Engineer: This site on rare lipoprotein A from Pseudomonadota mixes aromatic rings, charges of both signs and exposed loop backbone. How does a nanobody cover the greasy parts while satisfying the polar groups it shields from water?

The target sequence is MGLPVSGLASTYSDFFINKMTASGDIYTHAGFTAALLPRERWREVPLGTKLKLTYQGRSVIVKVNDRGAGDGSMARVLDLSRAAYASLTGIPLSAITDKTAGIINLQSIVIVPPNSALGPVSK

The starting nanobody is EVQLVESGGGLVQPGRSLTLSCAASGSNFEYAVMGWYRQAPGKQRELVAAIGGGRTDYADSVKGRFTISRDNAKNSIYLQMNSLRPEDTALYYCARIARSPFDKNYWGQGTQVTVSS

A model of the two together, with the target as the first chain:
């Protein structure tokens, strides 16, 4: 069972600012990170893995540093840091609130080398 | 589906102690952030304590008196309430706090704590 090539993603609420992720990192909205939600994928995508995510012509590289609390039957595959969500949607980070955040359908999810730089990818 | 069932509430005298329990169902409990909230008559529901993400957090009004704890093997959280005061009187709710703002928190039915002479 490999990494999903696409899927639904959401973001983190304000409540989670400064909480420790599964990897031991401290969550900030400004980081470029993600939680991988389906438990059946965790073995093949260990904490620290970097992913390139693509949505509507925009790409971002994130570090998987957290795990989901959802079940494996849901279509949602990632929860993205606010900055990663902002980068993919083109909405400024400061304009996203807990009330306005939504779900996006990622068109591509690809493992990239460990030395890849986090953040938006120019194309 | 997440279901949360609280127990342990009751009527107690000031200065005494109670332990609240919350049994949770659902997957991935160990990665969930869980909390206790309370709502007194005429007031808004407020966070009392949260556990998860390698931290515990407490409302200022309960620091040093209340302790949240978690038992992942039993899918349960607890609230040890010491040195109870009349102002702690409230309906206490267990919550599974959603990571995504798109999701709703899961709530239990609540257990009443009444602190009175």

Analyst: We can compare variants, each against the best design so far, the reference. All structures are modeled, and every verdict on binding is a prediction from a computed score, not a measurement. Numbering is sequential along each chain, and replacements are always in the binder.

Engineer: What about Arg55 to Asn in CDR2, with Arg96 to Val in CDR3?

Analyst: The pair is superior by the score and becomes the reference. Arg55 sits near target Lys19, whereas neutral Asn55 hydrogen bonds to it, plausibly relieving repulsion. Val96 gives up a hydrogen bond to the backbone of target Ala69.

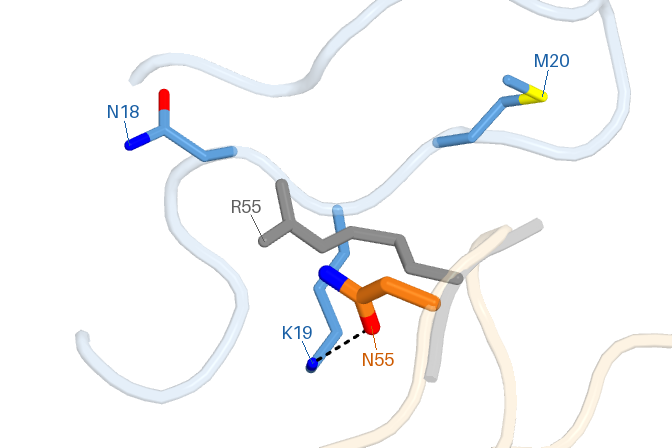
Arg55 to Asn beside target Lys19, with the old side chain gray, the new one orange and target residues blue. Throughout, dashed lines are the polar contacts of just the one model drawn; the discussion ignores those that don't recur across predictions.

Engineer: And Asn55 to Thr with Arg99 to Tyr?

Analyst: That is far inferior by the score, with no reliable placement of the binder. In CDR3, Arg99 forms salt bridges with target Asp66 and Asp79 and lies against Tyr12 and Phe16. Tyrosine lacks that charge, a likely cause, though Thr55 may contribute.

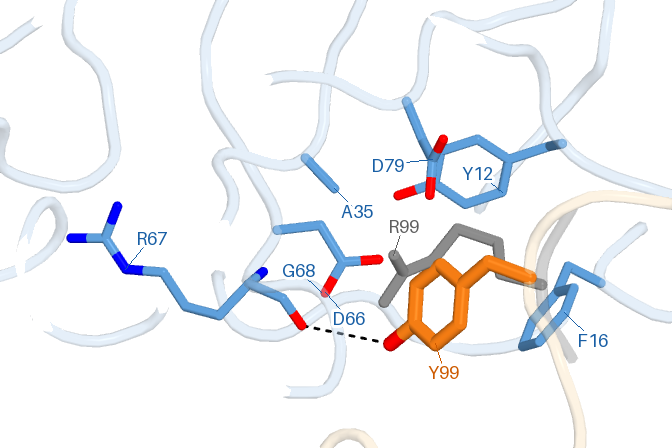
Arg99 to Tyr among target Tyr12, Phe16, Asp66 and Asp79.

Engineer: How does Ala32 to Ile with Pro101 to Glu fare?

Analyst: It is predicted to be strongly deleterious, and the binding geometry is uncertain. Ala32 in CDR1 only grazes target Ala69, while Pro101 in CDR3 rests on target Thr11, Tyr12, Ser13 and Asp98. Glutamate could loosen the loop and repel that aspartate.

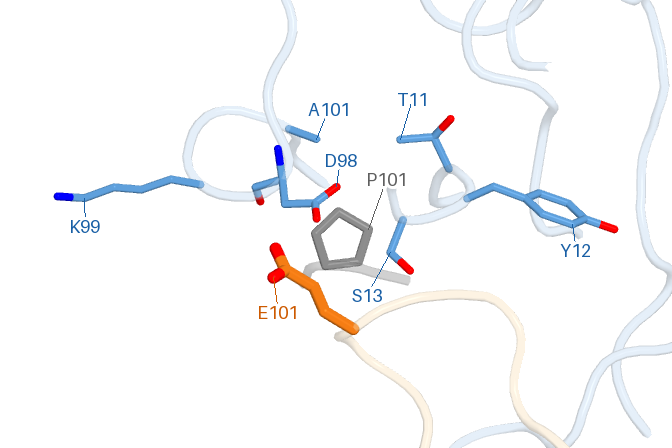
Pro101 to Glu near target Ser13 and Asp98.

Engineer: Ala32 to Leu with Ile97 to Trp?

Analyst: The score rates this far inferior, and no dependable complex emerges. Ile97 in CDR3 normally meets target Phe15. Both replacements add bulk, so crowding is possible at either position.

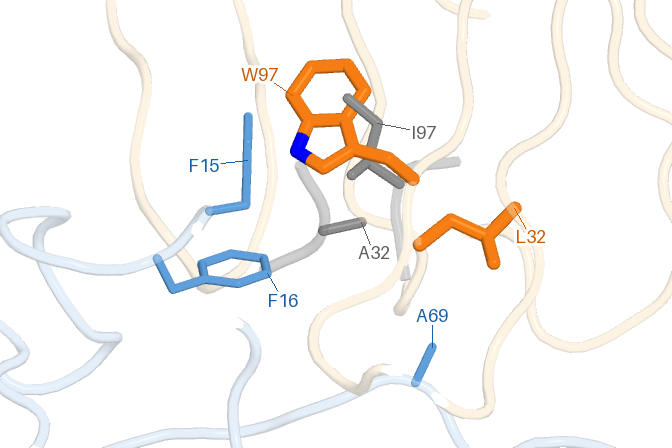
Ile97 to Trp and Ala32 to Leu with target Phe15, Phe16 and Ala69.

Engineer: What of Asn28 to Gly with Phe102 to Ile?

Analyst: Together they are predicted to be neutral, so the reference stays. In CDR1, position 28 trades contact with target Arg39 for a backbone hydrogen bond with Gly70. In CDR3, Ile102 keeps phenylalanine's contact with target Ile103 and adds Ser10 and Gly102, without evident net benefit.

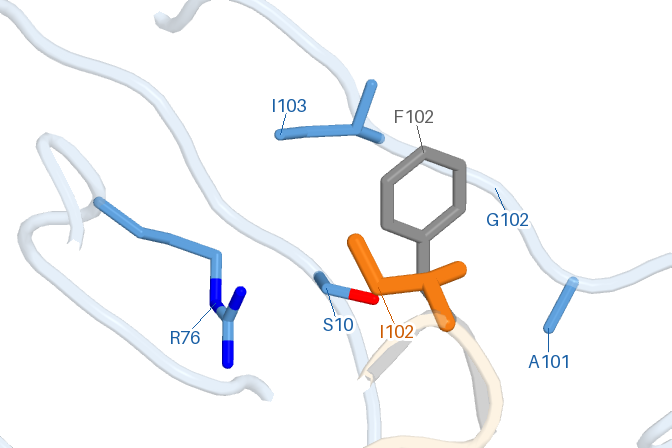
Phe102 to Ile near target Ser10, Gly102 and Ile103.

Engineer: Suppose Phe102 to Ile comes with Gly52 to Asn.

Analyst: That is predicted to be beneficial, and both carry forward. Gly52 in CDR2 hardly reaches target Lys19, but Asn52 hydrogen bonds to target Asp66 and the Met20 backbone. Binder Asn55 gains bonds to the backbone of target Thr21 and Ala22, although binder Gly53 loses its bond to Met20. An amide seems to suit this exposed backbone, but Ile102, now also touching target Arg76, may share the credit.

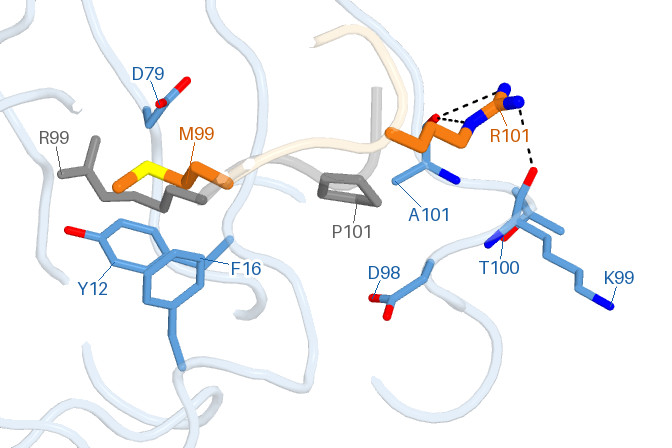
Arg99 to Met and Pro101 to Arg near target Tyr12, Phe16, Asp79 and Asp98.

Engineer: Going back to the reference before Asn52 and Ile102 enter, what about Arg99 to Met with Pro101 to Arg?

Analyst: That variant, which comes just before the Asn52 pair, is far inferior by the score and has no trustworthy pose. Methionine cannot keep the salt bridges to target Asp66 and Asp79, and arginine lacks proline's rigidity, so either could be responsible. Neither is kept, and we continue from the reference carrying Asn52 and Ile102.

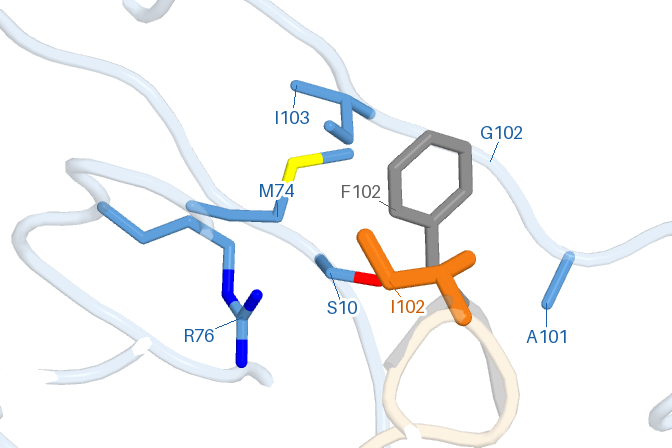
Phe102 to Ile beside target Ser10, Arg76 and Ile103.

Engineer: Arg99 to Ser with Ser100 to Leu?

Analyst: The prediction is strongly deleterious, with the binder's position unresolved. Serine probably cannot reach target Asp66 as Arg99 does. Leucine also removes the hydroxyl of Ser100, a residue that hydrogen bonds to target Ser10 and the Thr11 backbone.

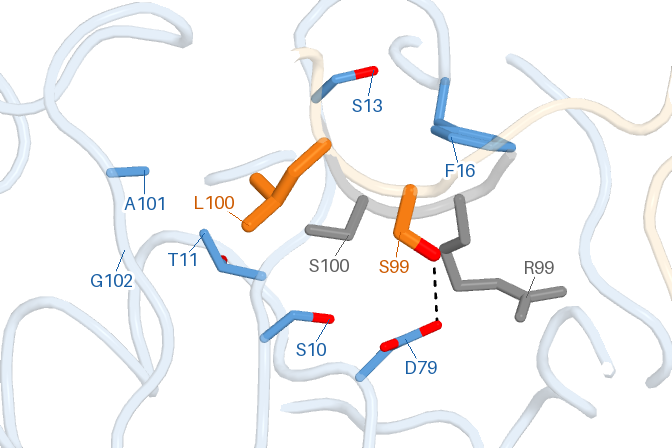
Arg99 to Ser and Ser100 to Leu near target Ser10, Thr11 and Asp79.

Engineer: And Asp57 to Ser with Ser100 to Asn?

Analyst: This is inferior by the score. Asp57 in CDR2 touches target Lys19 and bonds to the Met20 backbone, while Ser57 finds no lasting partner. Asn100 keeps the bond to target Ser10 but loses Thr11, and binder Ile102 loses some packing. Any of these losses might matter.

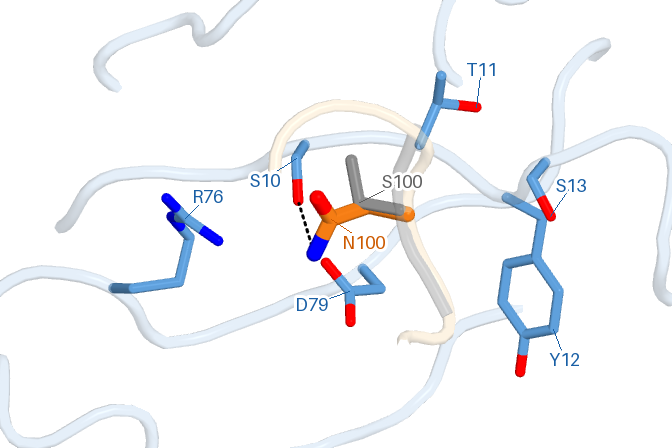
Ser100 to Asn beside target Ser10 and Thr11.

Engineer: What happens with Asp57 to Phe and Val96 to Arg?

Analyst: They are superior by the score and form the new reference. Phe57 loses the backbone bond but lies against target Lys19, whose hydrocarbon stem may suit a ring. Val96 has no stable contact and Arg96 only brushes target Asp71, while binder Asn28 and Tyr31 gain contact with target Leu37. Arg96 has both left and returned in superior variants, so its own role is unclear.

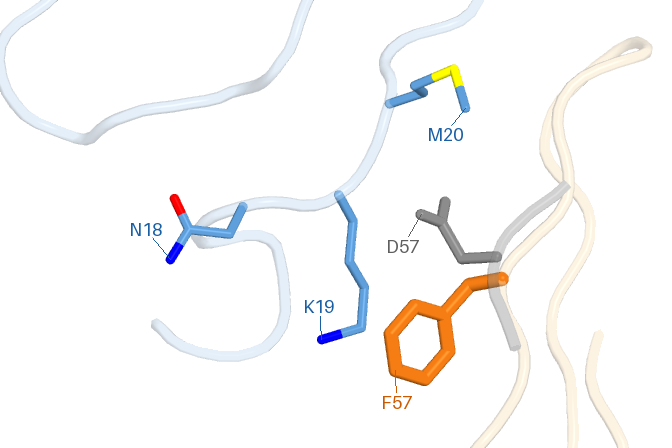
Asp57 to Phe beside target Lys19 and Met20.

Engineer: Ser27 to Gln with Asn52 to Leu?

Analyst: That pair is predicted to be strongly deleterious. Leu52 touches target Phe16 but forfeits the hydrogen bonds to Met20 and Asp66, suggesting that hydrophobic contact is a poor substitute. Gln27 in CDR1 loses a marginal contact with target Gly72, and the loop's contacts with target Leu37 disappear.

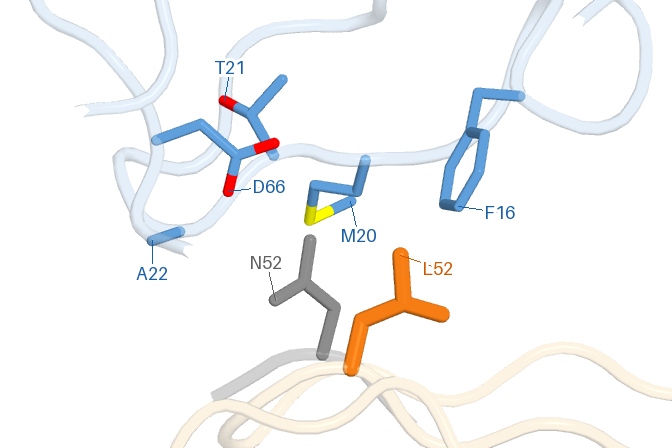
Asn52 to Leu among target Phe16, Met20 and Asp66.

Engineer: How about Ile97 to Leu with Asp103 to Thr?

Analyst: By the score it is far inferior. Leu97 still meets target Phe15. Thr103 in CDR3 exchanges a salt bridge with target Arg76 for a hydrogen bond to Asp71, making the lost charge pair the likelier cause.

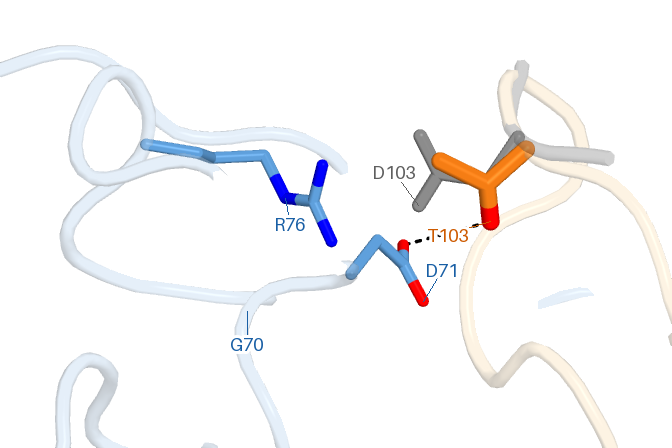
Asp103 to Thr near target Asp71 and Arg76.

Engineer: Arg96 to Lys with Pro101 to Asn?

Analyst: This is predicted to be deleterious. Lys96, like arginine, just skims target Asp71. Asn101 retains contact with target Ser13 and Asp98 and adds bonds to their loops' backbone, but binder Leu47 and Phe57 lose their packing. Proline's rigidity may be worth more than those bonds.

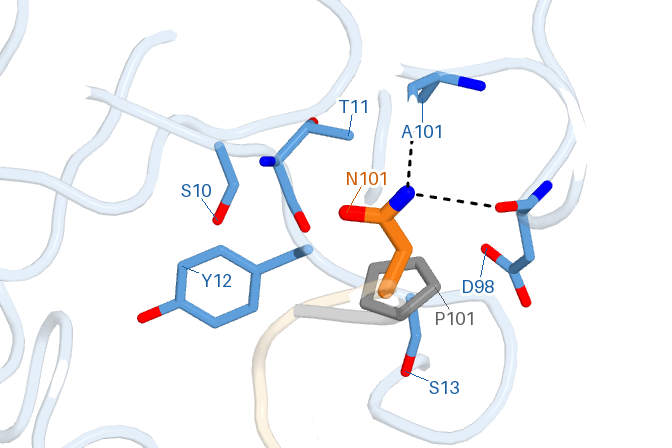
Pro101 to Asn with target Thr11, Ser13, Asp98 and Ala101.

Engineer: And Asn28 to Gly with Phe57 to Tyr?

Analyst: The result is level by the score, leaving the reference unchanged. Tyr57 rests on target Lys19 as phenylalanine does. Gly28 and Tyr31 lose contact with target Leu37, apparently at little cost.

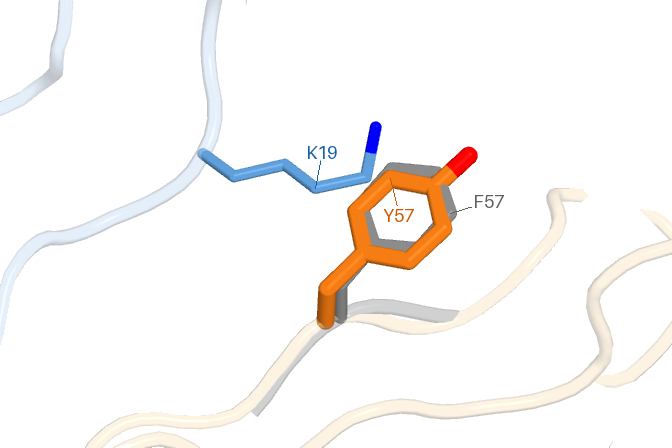
Phe57 to Tyr against target Lys19.

Engineer: What about Phe57 to Leu with Arg99 to Asp?

Analyst: It is far inferior by the score. Asp99 still touches target Tyr12 and Phe16, but loses the Asp66 salt bridge and puts negative charge beside Asp79. That reversal probably matters more than Leu57 shifting from target Lys19 to Met20.

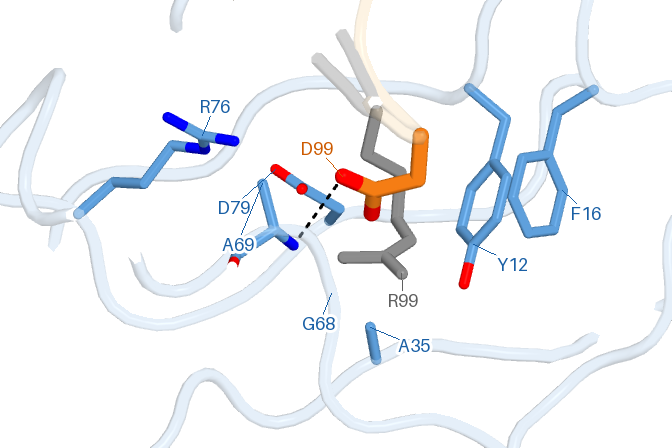
Arg99 to Asp among target Tyr12, Phe16 and Asp79.

Engineer: Asn52 to Pro with Tyr106 to Trp?

Analyst: The predicted effect is deleterious. Pro52 contacts target Phe16 and Lys19 but, like leucine, cannot supply asparagine's hydrogen bonds, a plausible cause. Trp106 in CDR3 loses a faint contact with target Asp71.

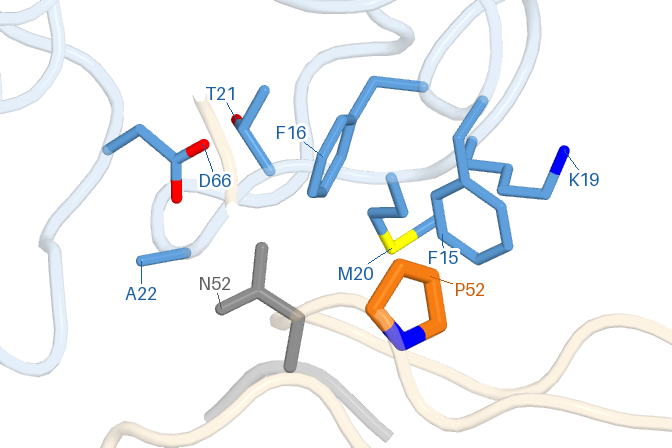
Asn52 to Pro near target Phe16, Lys19, Met20 and Asp66.

Engineer: Which design leads overall?

Analyst: The one carrying Gly52 to Asn, Arg55 to Asn, Asp57 to Phe and Phe102 to Ile, with Arg96 restored. It is far superior to the start by the score, and its interface is confidently modeled.

Its sequence is EVQLVESGGGLVQPGRSLTLSCAASGSNFEYAVMGWYRQAPGKQRELVAAINGGNTFYADSVKGRFTISRDNAKNSIYLQMNSLRPEDTALYYCARIARSPIDKNYWGQGTQVTVSS

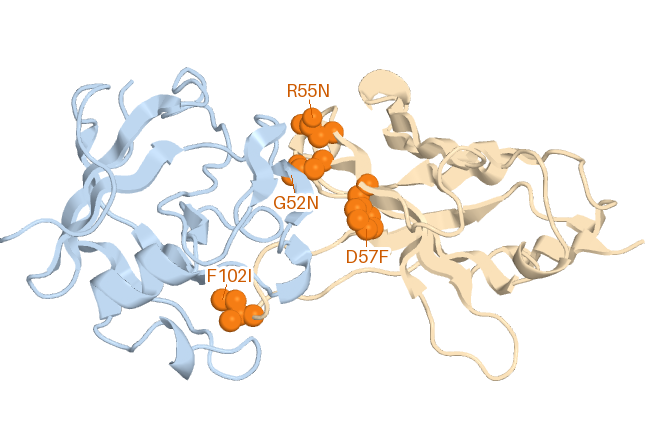
The whole final complex, with the target pale blue, the binder pale orange and side chains that differ from the start as orange spheres.

Engineer: So what does this target want?

Analyst: Every replacement comes paired, so individual preferences are inferences. In CDR3, the predictions favor a long cation, Arg99, reaching past target Tyr12 and Phe16 to Asp66. Around it they favor a small hydroxyl at 100, proline at 101, an acid at 103 facing target Arg76, and hydrophobic residues at 97 and 102. In CDR2, they favor neutral amides at 52 and 55 along the target backbone, and an aromatic ring at 57 against target Lys19. They disfavor variants that remove the charge at 99 or 103, replace Pro101, make 52 a leucine or proline, or add bulk at 32, 97 or 100.